A nanobody against a PLAT repeat-containing protein

A tyrosine on one strand of the target lies against leucines from the nanobody's CDR1 and CDR3, close to an acidic loop. The target is a PLAT repeat-containing protein from Thiorhodococcus drewsii, possibly a single domain of it.

Target: MRLSPQQEINPSPFPLNVSQVQVPNGKYVKTGANVWSEYDASGKPTYKFRETNRDAWSVYLNDPSRNVQLQLDLHRKWVSYGEDGGPKRDLYRITSAKG

Starting nanobody: QVQLQESGGGLVQPGGSLRLSCAASGSISSILSMGWYRQAPGKQREQVATIYRGGSTRYADSVKGRFTISRDNAKNTVYLQMNSLKPEDTAVYYCNALYLSRGQQLDKSWGQGTQVTVSS

Backbone model:
């Protein structure tokens, strides 16, 4: 697969500047200041999340309509999910990410 | 899609017990967790109890030691055993399920709710 010019010259994104995270069945894209949108594999938008925080390892998202929390863990390469402040569990492998 | 049907609500005196049931149907093999929320008039909906696919559980502090969530996998049903009921437990109780949709996205289904009223 041919890389885009931006991907060929850019370093791997760090959590502090990441704006897109790819998983096998879709992606998560920062579409506003604290807004991320989820897309399925066909490119259809599904859910929106509020970014609540990020650190050196991860971006943290919340969808209050479902009380679902996500951690986009760029260090471990997992998207993990939790509910209502409960424990998080790994859900999707992160296949790529970009800033 | 996952459909949920609650039953078992009703009127009970303080100190009494009720058992709620929630039967799941549809795409049930993709369920990651099932649980119960409640909403009293004028209050926000709050988590009560959750059981995860692996069998671990989580409870709100206000119900620990009094309520027990359990699952019958053969019937695709979760139960909420509510003991030592208090007037403060009066609410509509909603079953929920978190599951993976056909596109492997997280999705959440809710039941229609069942009323629990604790009063003398």
């Amino acid at each position: 697969m041919r890389l885009s010019p931006q991907q060929e010259i850019n370093p791997s994104p760090f959590p502090l500047n990441v704006s897109q995270v790819q998983v096998p069945n879709g992606k998560y894209v920062k579409t506003g200041a604290n807004v991320w949108s989820e897309y399925d594999a066909s490119g259809k938008p599904t859910y929106k999340f509020r970014e609540t925080n990020r650190d050196a390892w991860s971006v943290y998202l919340n969808d209050p309509s479902r009380n679902v929390q996500l951690q986009l863990d760029l260090h471990r390469k997992w998207v993990s999910y939790g509910e209502d402040g409960g424990p998080k569990r790994d859900l999707y492998r992160i296949t790529s990410a970009k800033g | 899609q996952v459909q949920l049907q609650e039953s078992g609500g009703g009127l009970v005196q303080p100190g009494g017990s009720l058992r709620l049931s929630c039967a799941a149907s549809g795409s049930i093999s993709s369920i990651l967790s099932m649980g119960w929320y409640r909403q009293a008039p004028g209050k926000q909906r709050e988590q009560v109890a959750t059981i995860y696919r692996g069998g671990s559980t989580r409870y709100a502090d206000s119900v620990k030691g009094r309520f027990t969530i359990s699952r019958d996998n053969a019937k695709n049903t979760v139960y909420l055993q509510m003991n030592s009921l208090k007037p403060e437990d009066t609410a509509v109780y909603y079953c929920n399920a978190l599951y993976l949709s056909r596109g492997q996205q997280l999705d959440k289904s809710w039941g229609q709710g069942t009323q629990v009223t604790v009063s003398s």

All structures and effects on binding here come from computation, not experiment. Numbering runs sequentially along each chain, without an antibody scheme, making that tyrosine Y81. Mutated residues belong to the nanobody, and the partners they touch belong to the target. Each trial is compared with the working design, the best so far.

Trial 1. Q105→I replaces a CDR3 glutamine that only grazes the target around E38, T46 and Y92. Predicted binding is greatly improved, and the mutation is kept. Isoleucine packs against E38, T46 and Y47, probably because its branched hydrocarbon suits their nonpolar parts better than an amide does.

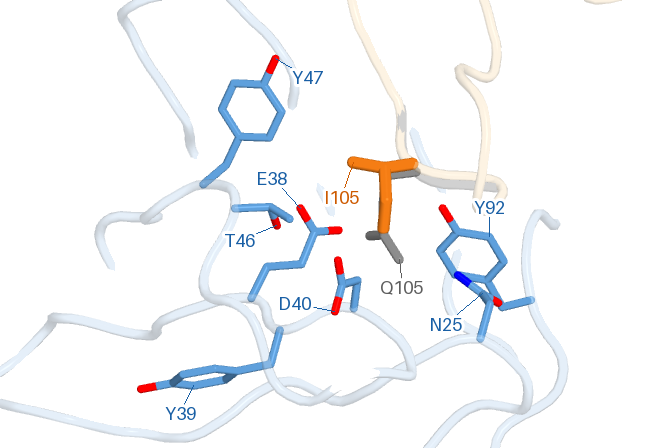
Q105→I near E38, T46 and Y47, with the old side chain gray, the new one orange and target residues blue. Only one of the repeated predictions is pictured each time, with dashes for its possible hydrogen bonds; the text counts only contacts that most of the models share.

Trial 2. Y52→H changes a CDR2 tyrosine that rests against R89. Predicted affinity falls sharply, and the tyrosine stays. The variant has no reliable modelled pose. Arginine stacks well on broad, electron-rich rings, so histidine may be too small and polar a partner.

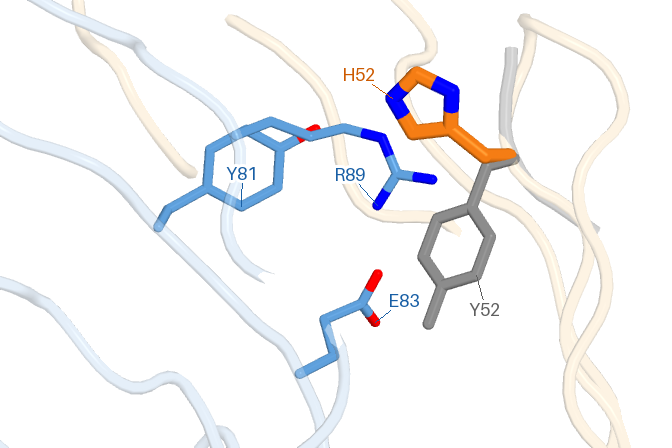
Y52→H beside target residues Y81, E83 and R89.

Trial 3. S33→A + R58→N alters a CDR1 serine hydrogen-bonded to E83 and a CDR2 arginine that bonds to the D84 backbone and lies against G86. The pair is computed to be strongly unfavorable and is dropped. No binding arrangement emerges with confidence. Asparagine may fall short of the acidic loop, but the two effects cannot be separated.

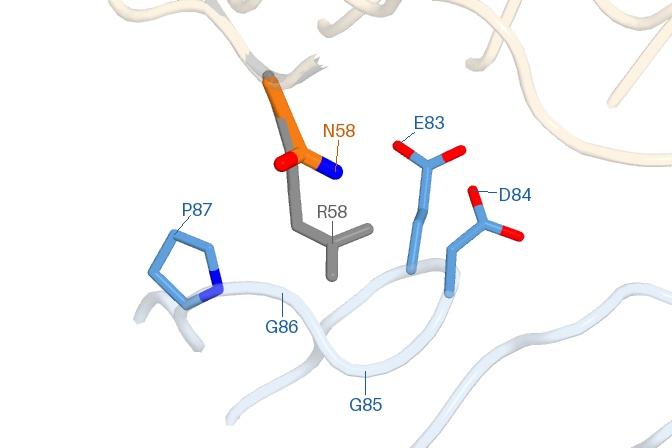
R58→N beside the target loop from E83 to P87.

Trial 4. L32→V shortens a CDR1 side chain that sits against Y81. This variant is expected to be a much weaker binder, so leucine remains. Its placement is uncertain, though the fit against the ring plausibly depends on leucine's length and shape.

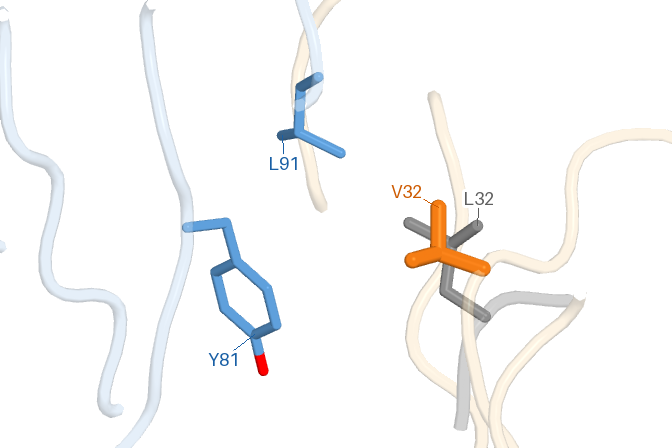
L32→V near target residues Y81 and L91.

Trial 5. G103→R adds a side chain where CDR3 only brushes N25. Predicted affinity rises, and the arginine joins the working design. It lies against D40 and forms a salt bridge with it, apparently making use of a charge that glycine could not reach.

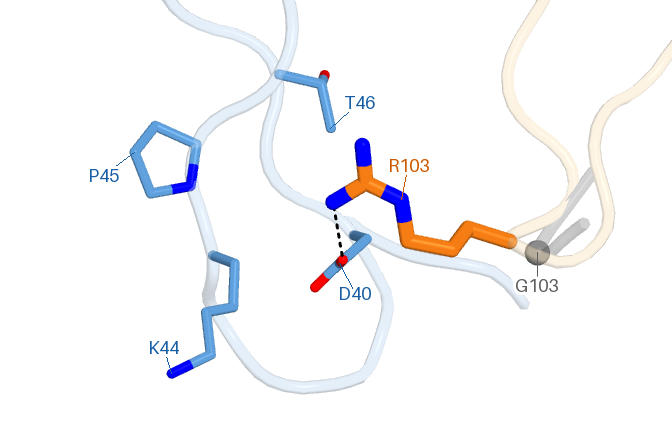
G103→R with target residues D40, K44 and T46.

Trial 6. D107→A removes a CDR3 carboxylate hydrogen-bonded to Y47. Predicted binding is essentially unchanged, and the mutation is not adopted. Alanine makes only glancing contact with Y47 and R66, which suggests that the bond gains little over solvation by water.

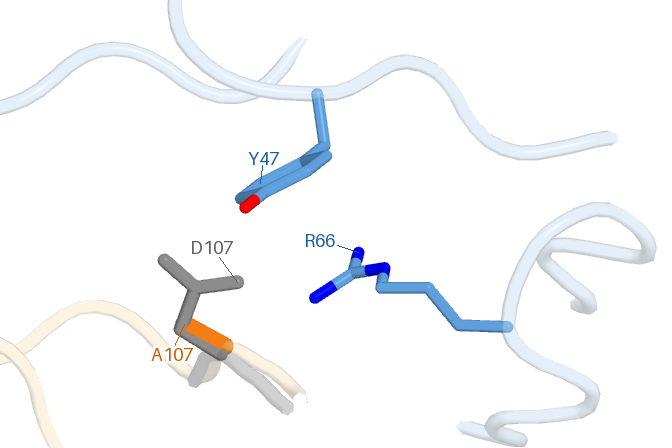
D107→A near target residues Y47 and R66.

Trial 7. L32→F + L100→I changes the CDR1 leucine on Y81 and a CDR3 leucine against L91 and Y92. Predicted binding is greatly reduced, and both leucines stay. The variant cannot be placed confidently. Both replacements are hydrophobic, so shape is the likely problem, at either position or both.

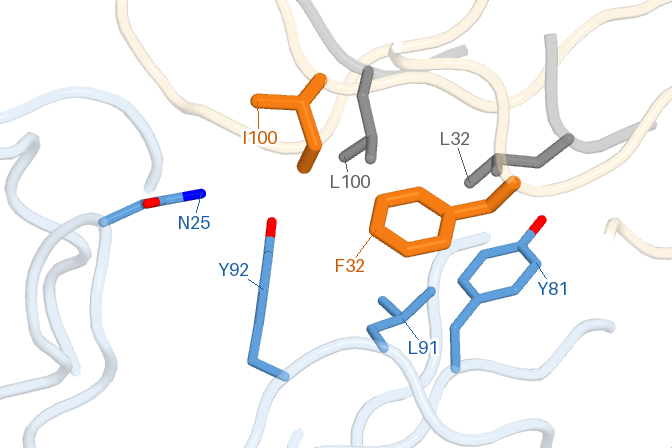
L32→F + L100→I around target residues Y81, L91 and Y92.

Trial 8. I105→F enlarges the residue nestled among E38, D40, T46 and Y47. The mutation is computed to be unfavorable and is set aside. The ring retains E38 and D40 but trades T46 and Y47 for N25, Y39 and Y92, while nanobody L100 loses its packing on L91. The ring seems to fit less well where isoleucine sat.

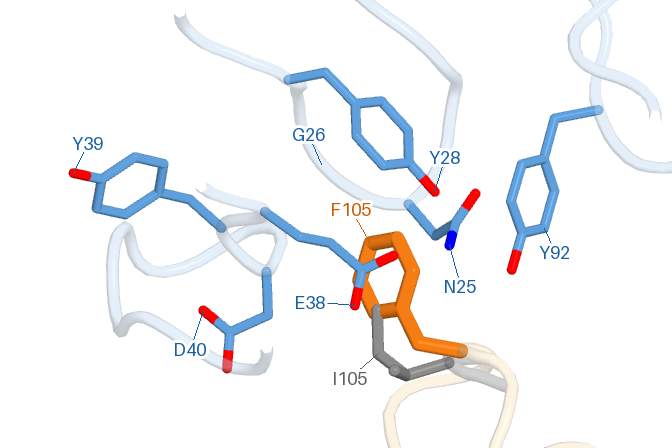
I105→F among target residues N25, E38, Y39, D40 and Y92.

Trial 9. L98→I + R103→F changes a CDR3 leucine lying on Y81 and E83, along with the arginine paired with D40. Predicted affinity drops steeply, and neither is retained. I98 packs only on Y81, and F103 hardly reaches D40. Losing the E83 packing and the salt bridge probably outweighs new contacts from nanobody L106 to V68 and Y92.

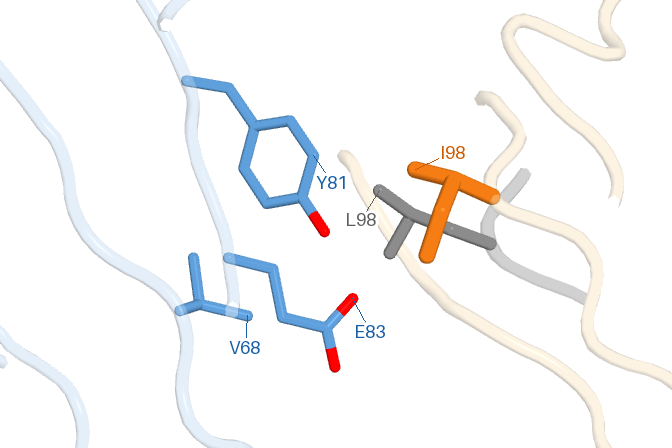
L98→I beside target residues V68, Y81 and E83.

Trial 10. S33→A + L98→F + D107→G alters the serine bonded to E83, the leucine on Y81 and E83, and the aspartate bonded to Y47. The result is expected to be a stronger binder, and all three are carried forward. F98 keeps leucine's partners, while A33 and G107 give up their hydrogen bonds. The nanobody's framework Y37 switches its bond from D84 to E83, its R58 shifts from G86 to P87, and its L106 backbone bonds to Y92. Aromatic packing may help, though no mutation can be credited alone. Since A33 is tolerated here, R58→N becomes the likelier cause in trial 3.

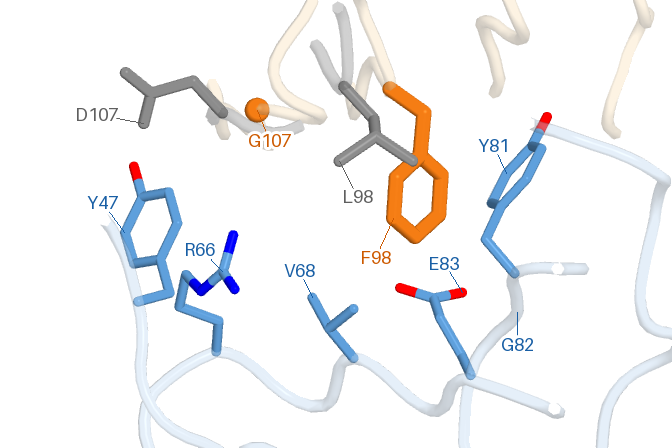
L98→F + D107→G with target residues Y47, R66, Y81 and E83.

Trial 11. N96→K + L106→P replaces an asparagine at the fringe of E83 and a leucine that packs on Y81 and L91 while its backbone bonds to R66 and Y92. Predicted binding is severely reduced, and the pair is discarded. No dependable pose is found. Proline lacks a backbone NH and could disrupt those bonds, although the lysine may also contribute.

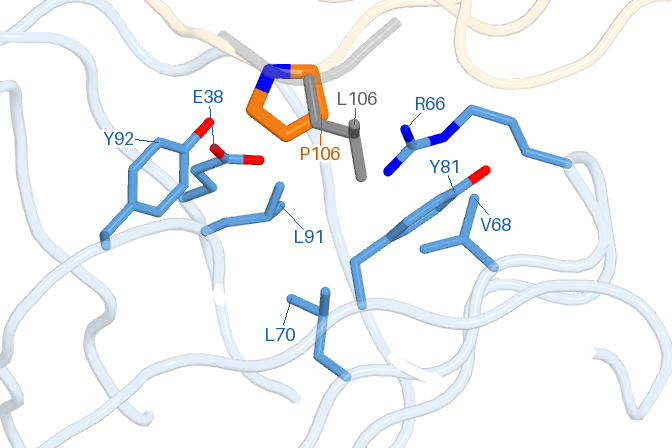
L106→P among target residues R66, Y81, L91 and Y92.

Trial 12. Y52→W + I105→Q enlarges the ring on R89 and returns glutamine to the isoleucine's place among E38, D40, T46 and Y47. The combination is computed to be highly unfavorable and is not kept. With the pose unresolved, trial 1 offers the best clue: losing isoleucine may suffice, leaving tryptophan's effect unknown.

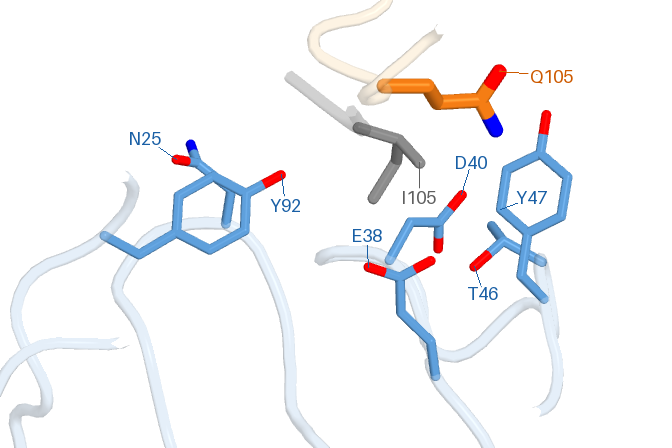
I105→Q near target residues E38, D40, T46 and Y47.

Trial 13. R58→K + F98→L + R103→G changes the arginine on P87, the ring on Y81 and E83, and the arginine that pairs with D40 near the like charge of target K44. Predicted affinity falls a long way, so the working design stands. The modelled placement is unreliable. Two mutations undo parts of earlier gains, which obscures any cost of lysine.

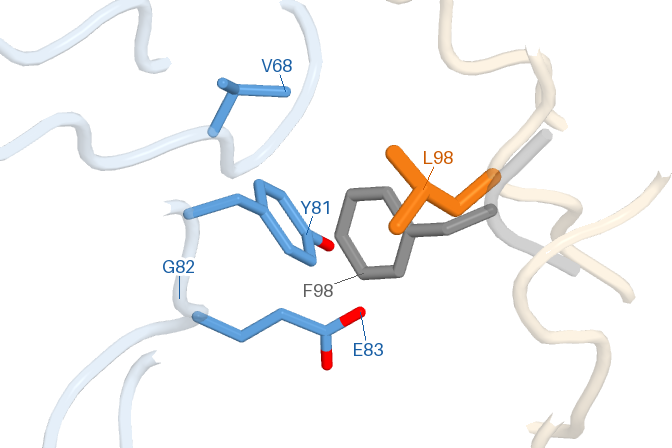
F98→L beside target residues V68, Y81 and E83.

Trial 14. F98→W + L100→V enlarges the ring on Y81 and E83 and shortens the leucine on Y92. A far weaker binder is expected, and both are rejected. W98 adds contacts with V68 and G82, whereas V100 leaves Y92 and only skims L91. Crowding at 98 or lost packing at 100 could be responsible.

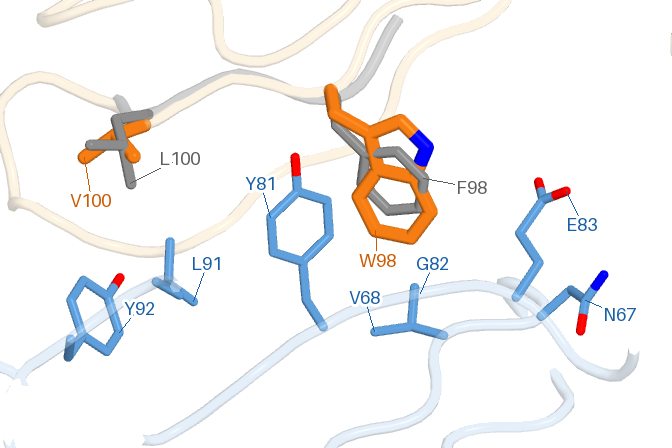
F98→W + L100→V with target residues V68, Y81, E83, L91 and Y92.

Trial 15. F98→N + R103→M replaces the ring on Y81 and E83 and the arginine paired with D40. Predicted binding is much reduced, and the working design is retained. N98 packs only on Y81, and M103 touches D40 but offers no charge. Nanobody K108 also loses contacts with N67 and E83. As in trial 9, the likely costs are E83 packing and the salt bridge.

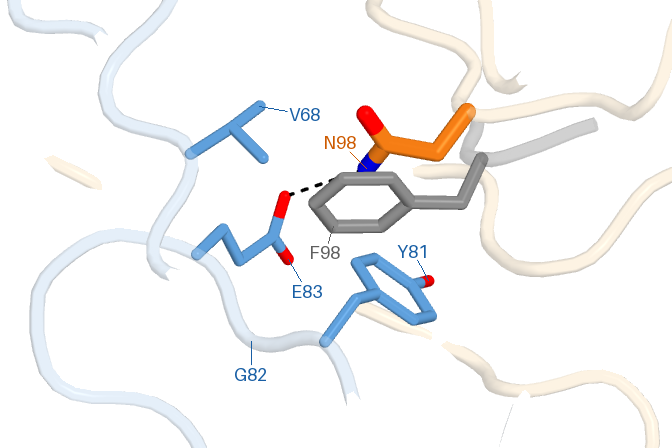
F98→N near target residues V68, Y81 and E83.

Trial 16. Y52→W + K108→R changes the tyrosine on R89 and a CDR3 lysine that bonds to the R66 and N67 backbone, packs on V68 and E83, and forms a salt bridge with E83. Predicted affinity rises, and both are adopted. W52 spans P87 and R89, R108 keeps lysine's contacts while also packing on R66, and nanobody Y37 gains a bond to N67 and packing on E83. Both broader side chains may contribute. Tryptophan's acceptance here points to I105→Q as the problem in trial 12.

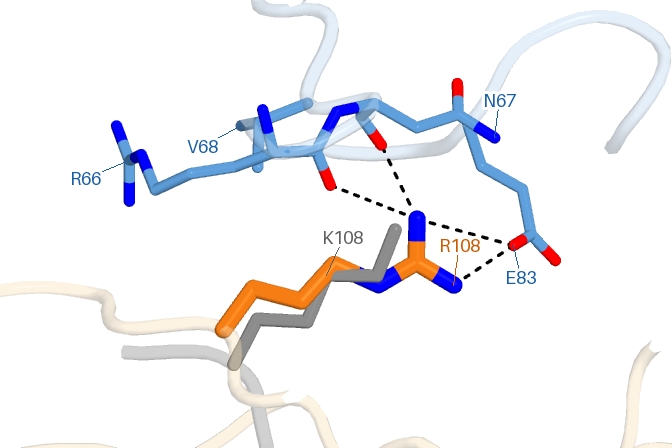
K108→R with target residues R66, N67, V68 and E83.

The best design overall carries S33→A + Y52→W + L98→F + G103→R + Q105→I + D107→G + K108→R. Its interface is modelled with confidence, and it is expected to be a much stronger binder than the starting nanobody.

Final nanobody: QVQLQESGGGLVQPGGSLRLSCAASGSISSILAMGWYRQAPGKQREQVATIWRGGSTRYADSVKGRFTISRDNAKNTVYLQMNSLKPEDTAVYYCNAFYLSRRQILGRSWGQGTQVTVSS

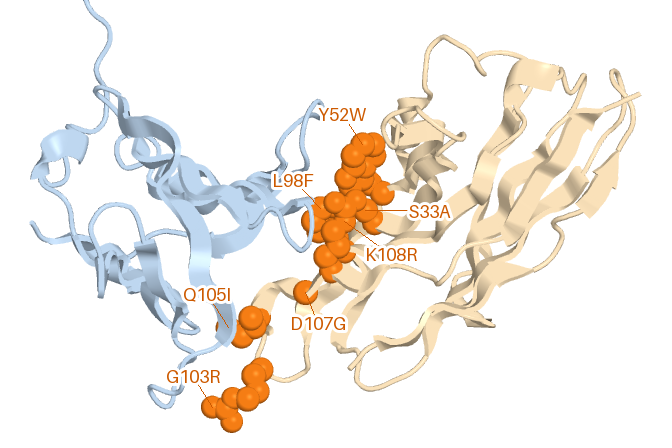
The final complex, with the target pale blue, the nanobody pale orange and side chains that differ from the start as orange spheres.

The predictions favor a binder that covers target Y81 with well-fitted hydrophobic side chains: leucine at 32 and 106 and phenylalanine at 98, with leucine retained at 100 nearby. They favor isoleucine at 105 against E38, T46 and Y47, arginine at 103 for D40, and a long positive side chain at 108 for E83. Target P87 and R89 appear to suit arginine at 58 and a large aromatic at 52, while the side-chain hydrogen bonds from 33 and 107 look dispensable.

On the same computed evidence, avoid valine at 32, histidine at 52, and glutamine or phenylalanine at 105. Proline at 106, an uncharged residue at 103 and replacements at 58 or 100 are also suspect, though the trials introduce them only alongside other mutations.